The starting design was a nanobody (VHH) directed against an HTH hxlR-type domain-containing protein from Methanobrevibacter.

Target sequence: MNVNTQLKNFPIDNVIQLIRKKWVVQIINDLFFGKTRFHEFKEDKPKLSNRVLSSCLKEMEDNGLIKRIVDKYDKKNVRYYLTEKGRSLNKIIYEMAIFSVDSEDYTDQTKDELKTVFKERLL

Starting nanobody: QLQLVESGGGLVQAGGSMRLSCAASGTSSIPAMGWHRQAPGKQRELVAKIVGSTTYYDDSVKGRFTISRDNTKNTVYLQMNSLKVEDTAVYYCAAATLSNPDLLYWGQGTQVTVSS

Backbone model:
């Protein structure tokens, strides 16, 4: 093994770099749940500023996780969609959601219902 | 804020049919929607709900009522067939969000009266 292979991190570090920014996981989850517009990503995130959201979406686009689509006839009509690479994170987001649901003090019924929703949207 | 607006209630004769609608606005992420009802002197009770694409029904309405959802309009429907006088109640639309799944949001209610 030569010295050049020692410069690479473990494969899991590559995924960490894709999702490490504070809002990336939450925005990917929103996209799986059908949100596509800038204002929709902010609806449940009162501490998410416009500047931070813009920076986050730009980084996600540069990393190939999302694409930004502008309507030909209405330049204010901007939507964001997961790419194939972005969609390939589905099982990771799913397991994070399941862990979170099981960690919360919900009734068994609420836990089952939440898991049903996450399974349908992510798997 | 999530808002729910019911429509479609009214007076119907026993054996008849009625369709209720509930339109949700204010957010695009509503994983669960459903209907409860409250008859005079009784507690509000679940009638039917959709969680994702899975439907749930109270035993008293199985086979007579059908819940459905238009994903494009954030609208849930309750088709009520073979109505009985016992179905007389105020029907309330209810919804839960992912960000606060233990909190039910309620509509204003719509009266359904089944006459013999």
């Amino acid at each position: 093994m030569n010295v050049n292979t020692q410069l690479k991190n473990f494969p899991i570090d590559n995924v960490i770099q894709l999702i490490r920014k504070k809002w990336v996981v939450q925005i990917i989850n929103d996209l799986f749940f059908g949100k596509t517009r800038f204002h929709e990503f902010k609806e449940d995130k009162p501490k998410l500023s416009n500047r931070v959201l813009s920076s986050c979406l730009k980084e996600m686009e540069d990393n190939g996780l999302i694409k930004r689509i502008v309507d030909k006839y209405d330049k204010k009509n901007v939507r964001y969609y997961l790419t194939e690479k972005g969609r390939s994170l589905n099982k990771i987001i799913y397991e994070m959601a399941i862990f979170s649901v099981d960690s919360e003090d919900y009734t068994d019924q609420t836990k089952d219902e939440l898991k049903t929703v996450f399974k349908e949207r992510l798997l | 804020q999530l808002q729910l607006v019911e429509s479609g209630g009214g007076l119907v004769q026993a054996g008849g049919s009625m369709r209720l609608s509930c339109a949700a606005s204010g957010t695009s992420s509503i994983p669960a929607m459903g209907w409860h009802r409250q008859a005079p002197g009784k507690q509000r009770e679940l009638v039917a709900k959709i969680v994702g694409s899975t439907t749930y029904y109270d035993d008293s309405v199985k086979g007579r009522f059908t819940i459905s959802r238009d994903n494009t309009k954030n609208t849930v429907y309750l088709q009520m067939n073979s109505l009985k006088v016992e179905d007389t109640a105020v029907y309330y639309c209810a919804a839960a969000t992912l960000s606060n799944p233990d909190l039910l949001y309620w509509g204003q209610g719509t009266q359904v009266t089944v006459s013999s």

All structures and outcomes described here came from computational prediction of the interface, and none was measured. Numbering is sequential along each chain and follows no antibody scheme.

The nanobody sat on a largely helical surface. In CDR1, Thr27 hydrogen-bonded to target Glu43, and Pro31 rested on target Val117. In CDR2, Lys49 formed a salt bridge with target Glu113, Val51 lay against the same glutamate, and Ser53 hydrogen-bonded to target Glu120. In CDR3, Leu98 met target Phe33 and Phe118, Pro101 met target Tyr106 and Leu114, and Asp102 also leaned on that tyrosine.

## Candidate 1

The mutation p.Ser29Tyr replaced a CDR1 serine that only grazed target Phe33 and Lys35. It was predicted to be beneficial, and the candidate became the parent for further mutations. Tyr29 packed against target Phe33, Val117 and Arg121, probably covering surface beyond the reach of serine, although binder Leu98 lost contact with target Phe118.

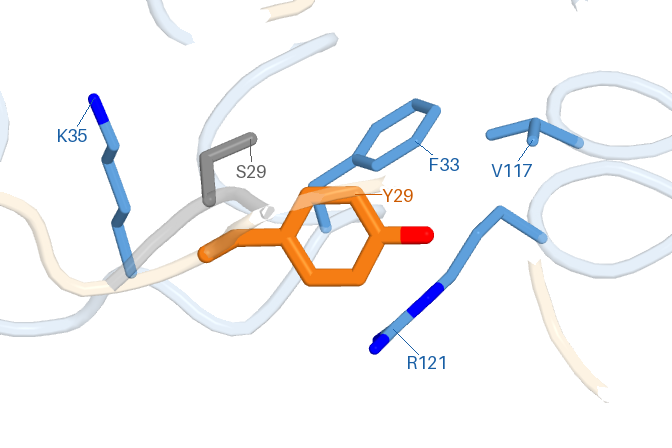
The p.Ser29Tyr site, with the old side chain gray, the new one orange, and target Phe33, Lys35, Val117 and Arg121 blue. Here and below, any dashes link polar atoms that lie close in one sampled model; the discussion ignores those that don't recur across predictions.

## Candidate 2

In CDR2, p.Gly52Tyr altered a glycine lying lightly against target Val117 and Glu120. The candidate greatly underperformed in silico and was dropped. No reliable bound arrangement was obtained, perhaps because the site had no room for a ring.

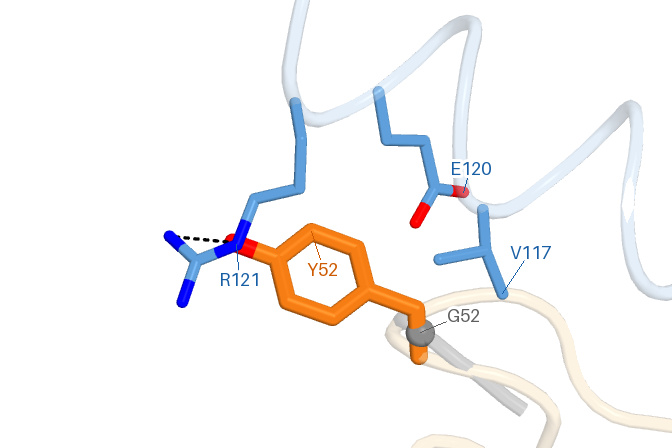
The p.Gly52Tyr site with target Val117, Glu120 and Arg121.

## Candidate 3

Here p.Tyr29Ser removed the ring contacting target Phe33, Val117 and Arg121, while p.Thr54Ser trimmed a CDR2 residue skimming target Thr116 and Glu120. The pair was predicted to be deleterious. Ser29 only brushed target Phe33 and Lys35, and Ser54 remained peripheral, so the missing ring was the likelier cause.

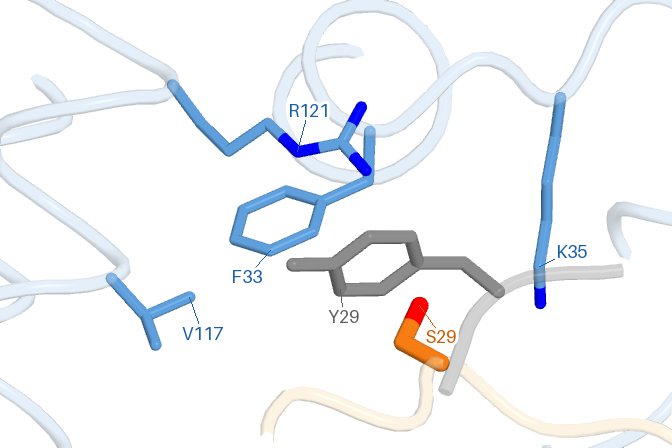
The p.Tyr29Ser site with target Phe33, Val117 and Arg121.

## Candidate 4

This candidate combined p.Ser28Thr in CDR1 with p.Tyr56Gln in CDR2. Ser28 had touched target Glu40 and hydrogen-bonded to target Glu43, whereas Tyr56 scarcely reached target Glu113. The predicted effect was neutral, and the parent stayed. Thr28 shifted its packing to target Lys35 but kept the hydrogen bonds, and Gln56 made no lasting contact, so little of value appeared to change.

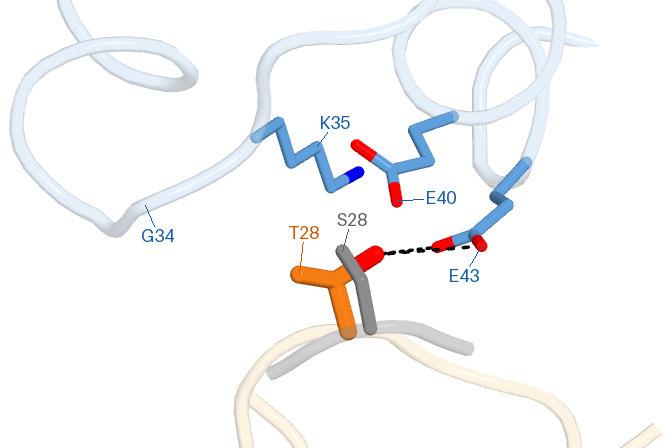
The p.Ser28Thr site with target Lys35, Glu40 and Glu43.

## Candidate 5

The mutations p.Pro31Leu and p.Asp102Glu replaced the CDR1 proline on target Val117 and a CDR3 aspartate that, in this parent, hydrogen-bonded to target Thr110. The candidate outperformed the parent in silico by a wide margin and replaced it.

Leu31 spread across target Glu113, Leu114 and Val117. Glu102 packed against target Tyr106 and Thr110 and hydrogen-bonded to target Thr110 and Thr107, including the latter's backbone. Binder Tyr29 exchanged target Val117 and Arg121 for packing on target Lys35 and a hydrogen bond to target Asp30. Greater reach plausibly helped at both mutated positions, but neither mutation was tested alone.

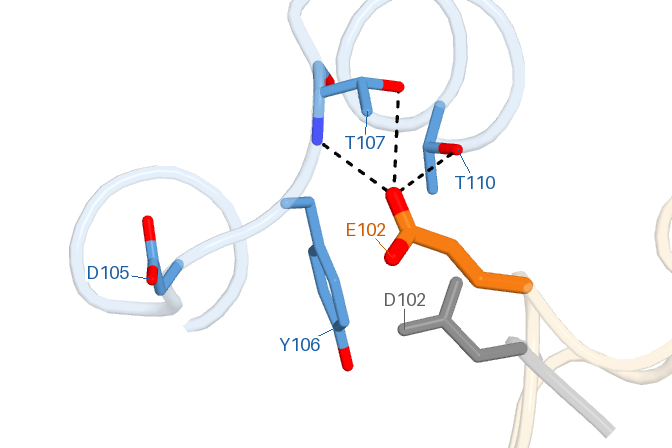
The p.Asp102Glu site with target Tyr106, Thr107 and Thr110.

## Candidate 6

Next came p.Leu31Arg with p.Pro101Phe. The leucine had contacted target Glu113, Leu114 and Val117, and the proline target Tyr106, Thr110 and Leu114. Together they were predicted to be strongly deleterious. Although Arg31 formed a salt bridge with target Glu113, Phe101 retained only target Tyr106, and binder Tyr29 lost its bond to target Asp30. Either larger side chain may have disturbed the fit.

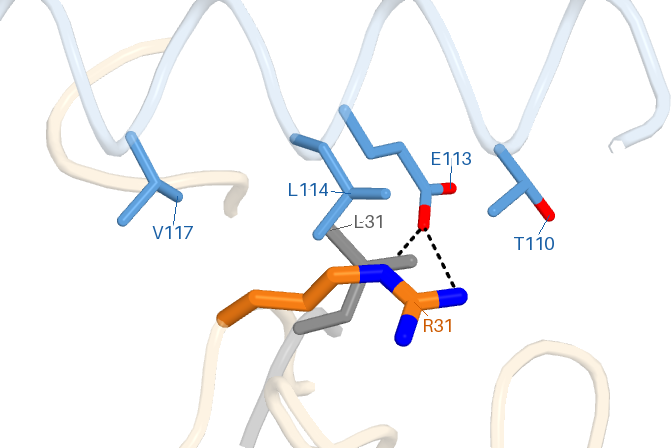
The p.Leu31Arg site with target Glu113, Leu114 and Val117.

## Candidate 7

The pair p.Ala32Ser and p.Gly52Ser changed a CDR1 alanine without steady target contact and the glycine near target Val117 and Glu120. It was predicted to be beneficial, and both mutations were carried forward. Ser52 packed against target Glu120 and hydrogen-bonded to it, while binder Ser53 lost its bonds there and binder Leu31 left target Val117. Ser32 stayed off the interface, making Ser52 the more plausible contributor, though it was not isolated.

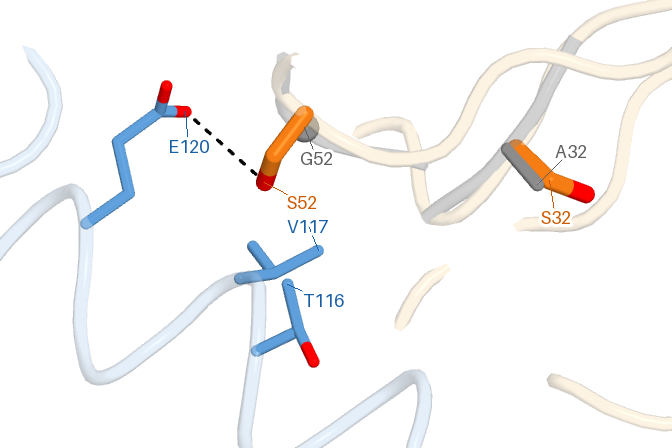
The p.Gly52Ser and p.Ala32Ser sites with target Thr116, Val117 and Glu120.

## Candidate 8

Here p.Tyr29Phe accompanied p.Ser53Arg. The tyrosine had bonded to target Asp30 and lain against target Phe33 and Lys35, while the serine now hardly met target Glu120. In silico, the candidate underperformed. Phe29 kept the packing without the hydrogen bond, and binder Leu98 lost target Phe118. A new salt bridge from Arg53 to target Glu120 apparently did not compensate.

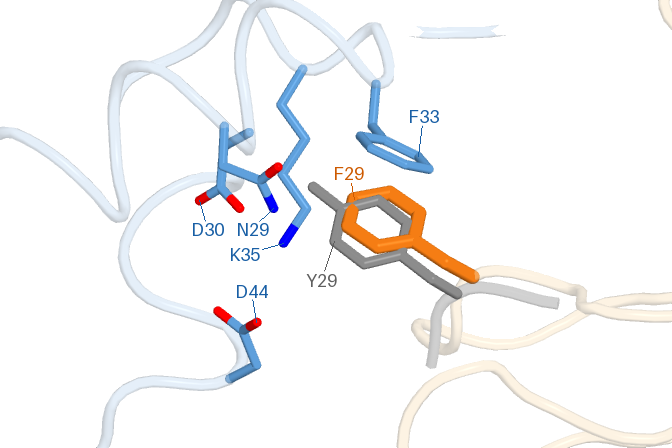
The p.Tyr29Phe site with target Asp30, Phe33 and Lys35.

## Candidate 9

This time p.Tyr29Phe was joined by p.Ser52Leu, removing the hydroxyls bonded to target Asp30 and Glu120, respectively. The prediction was strongly deleterious. Phe29 remained packed and Leu52 contacted target Thr116, Val117 and Glu120, but both hydrogen bonds were gone. As with tyrosine earlier, bulk seemed poorly suited to position 52.

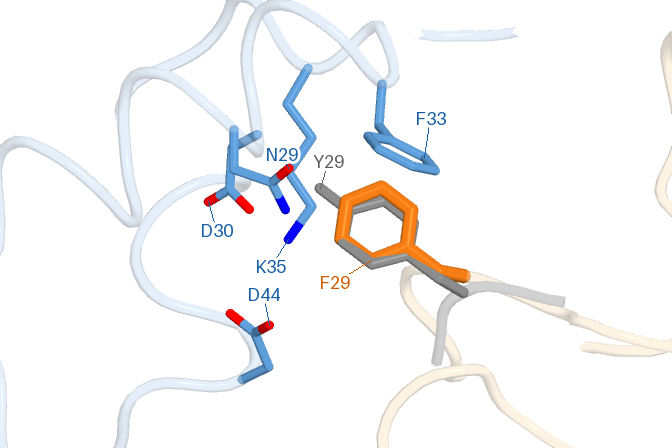
Target Asp30, Phe33 and Lys35 around p.Tyr29Phe.

## Candidate 10

The mutations p.Thr27Lys and p.Glu102Tyr replaced a threonine resting on target Glu43 and the glutamate engaging target Tyr106, Thr107 and Thr110. They were predicted to be neutral and were not retained. Lys27 touched target Glu43 without forming a salt bridge. Tyr102 preserved the packing and the bonds to target Thr110 and the Thr107 backbone, suggesting that hydrogen bonding mattered more there than charge.

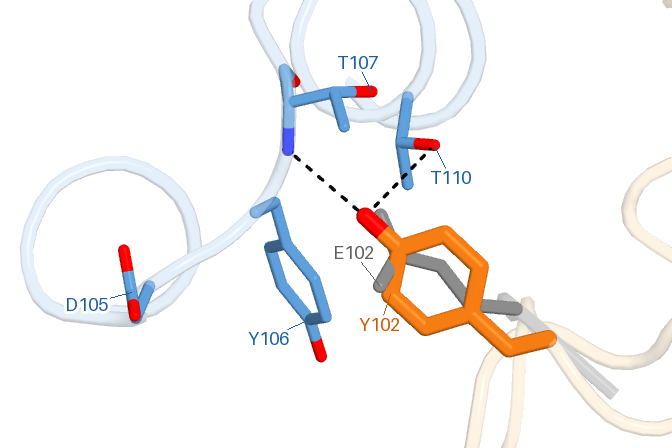
The p.Glu102Tyr site with target Tyr106, Thr107 and Thr110.

## Candidate 11

In this candidate, p.Leu31Trp enlarged the residue on target Glu113 and Leu114, and p.Glu102Leu removed the carboxylate bonded to target Thr107 and Thr110. It underperformed severely in silico. Trp31 added target Val117, but Leu102 kept only target Tyr106, and binder Tyr29 lost target Asp30 and Lys35. Missing hydrogen bonds and crowding in CDR1 could both have contributed.

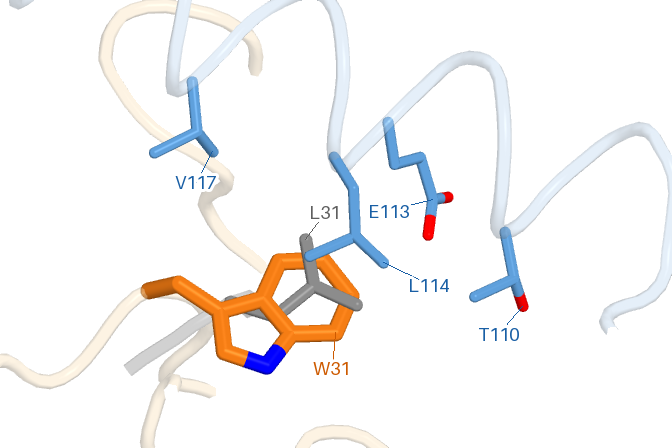
The p.Leu31Trp site with target Glu113, Leu114 and Val117.

## Candidate 12

The pair p.Tyr29Met and p.Pro101Phe replaced the tyrosine on target Asp30, Phe33 and Lys35 and the proline on target Tyr106, Thr110 and Leu114. A strongly deleterious effect was predicted. Met29 held only target Phe33. Phe101 kept the proline's partners, but neighboring Glu102 lost target Tyr106 and Thr107, hinting that the compact, rigid proline helped position CDR3.

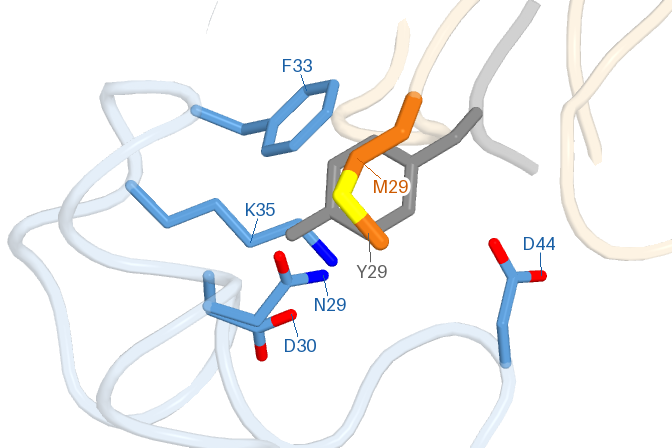
The p.Tyr29Met site with target Asp30, Phe33 and Lys35.

## Candidate 13

Alone, p.Tyr29Phe removed just the hydroxyl bonded to target Asp30. The candidate underperformed the parent in silico. Packing against target Phe33 and Lys35 persisted, pointing to the hydrogen bond as the relevant loss. The larger drop in candidate 9 therefore probably reflected an added cost of binder Leu52.

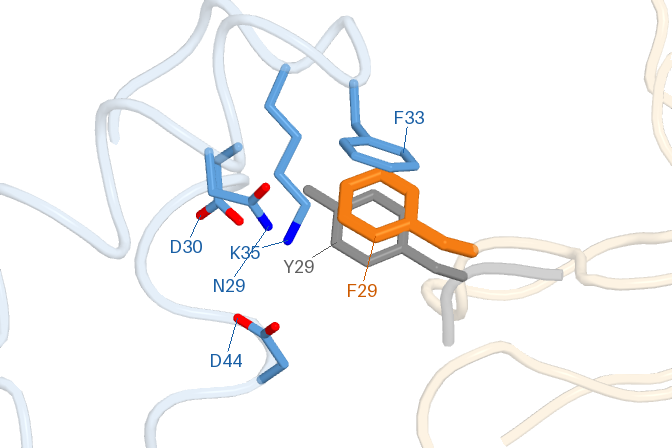
The p.Tyr29Phe mutation beside target Asp30, Phe33 and Lys35.

## Candidate 14

The reversion p.Tyr29Ser removed the ring that lay on target Phe33 and Lys35 and carried a hydroxyl to target Asp30. It was predicted to be deleterious. Ser29 merely brushed target Lys35, and binder Leu98 lost target Phe118. Serine was presumably too short to place its own hydroxyl usefully.

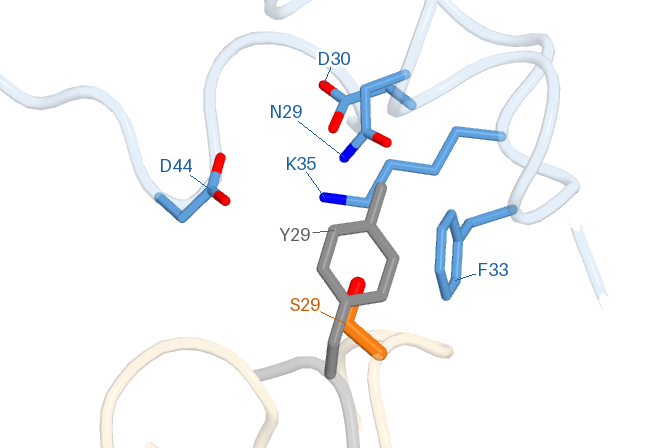
The p.Tyr29Ser site with target Asp30, Phe33 and Lys35.

## Candidate 15

With p.Thr27His, an imidazole replaced the small side chain against target Glu43. The mutation was predicted to be neutral, leaving the parent in place. His27 made the same contact, consistent with a tolerant position.

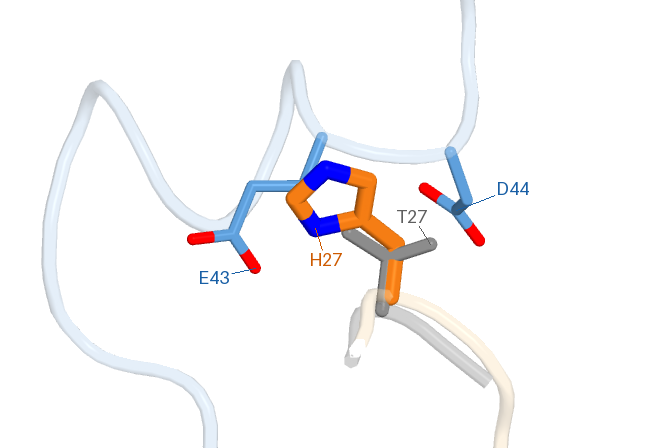
The p.Thr27His site with target Glu43 and Asp44.

## Candidate 16

The mutations p.Tyr29Ile and p.Glu102Leu replaced the tyrosine bonded to target Asp30 and the glutamate bonded to target Thr107 and Thr110. The combination underperformed in silico. Ile29 packed against target Phe33 and Lys35, and Leu102 against target Tyr106, but neither side chain could hydrogen-bond, which likely explained the loss. The steeper decline of candidate 11, which shared Leu102, suggested that binder Trp31 had carried its own penalty.

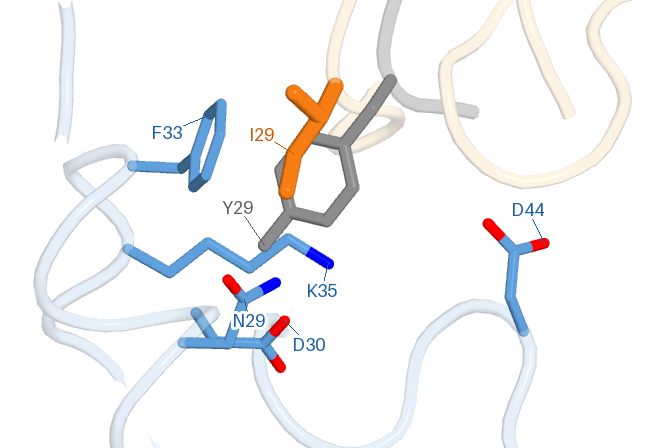
The p.Tyr29Ile site with target Asp30, Phe33 and Lys35.

## Final design and target preferences

Candidate 7 was the best design and far outperformed the start in silico. It carried p.Ser29Tyr, p.Pro31Leu, p.Ala32Ser, p.Gly52Ser and p.Asp102Glu, and its interface was modelled with confidence.

Final nanobody: QLQLVESGGGLVQAGGSMRLSCAASGTSYILSMGWHRQAPGKQRELVAKIVSSTTYYDDSVKGRFTISRDNTKNTVYLQMNSLKVEDTAVYYCAAATLSNPELLYWGQGTQVTVSS

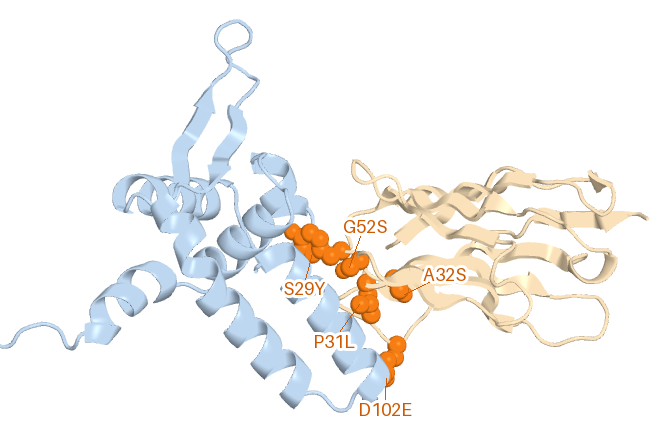
The final complex, with the target pale blue, the nanobody pale orange, and side chains differing from the start as orange spheres.

The predictions favored close packing combined with well-placed hydrogen bonds. At binder position 29 they favored tyrosine, which both covered target Phe33 and Lys35 and reached target Asp30. Position 31 suited a medium hydrophobic residue, leucine, against target Glu113 and Leu114, and position 52 a small polar one, serine, at target Glu120. Position 102 suited a long hydrogen-bonding side chain, glutamate or possibly tyrosine, directed at target Thr107 and Thr110, with proline kept at 101.

Binder Leu98 lay on target Phe33, Val117 and Phe118, while binder Lys49 and framework Arg69 formed salt bridges with target Glu113 and Glu120, respectively; these three were never varied. Binder positions 27, 28 and 56 appeared to tolerate the mutations tried. The predictions disfavored replacing Tyr29 or adding bulk at 52 and, on evidence from paired mutations only, arginine or tryptophan at 31, phenylalanine at 101 and leucine at 102.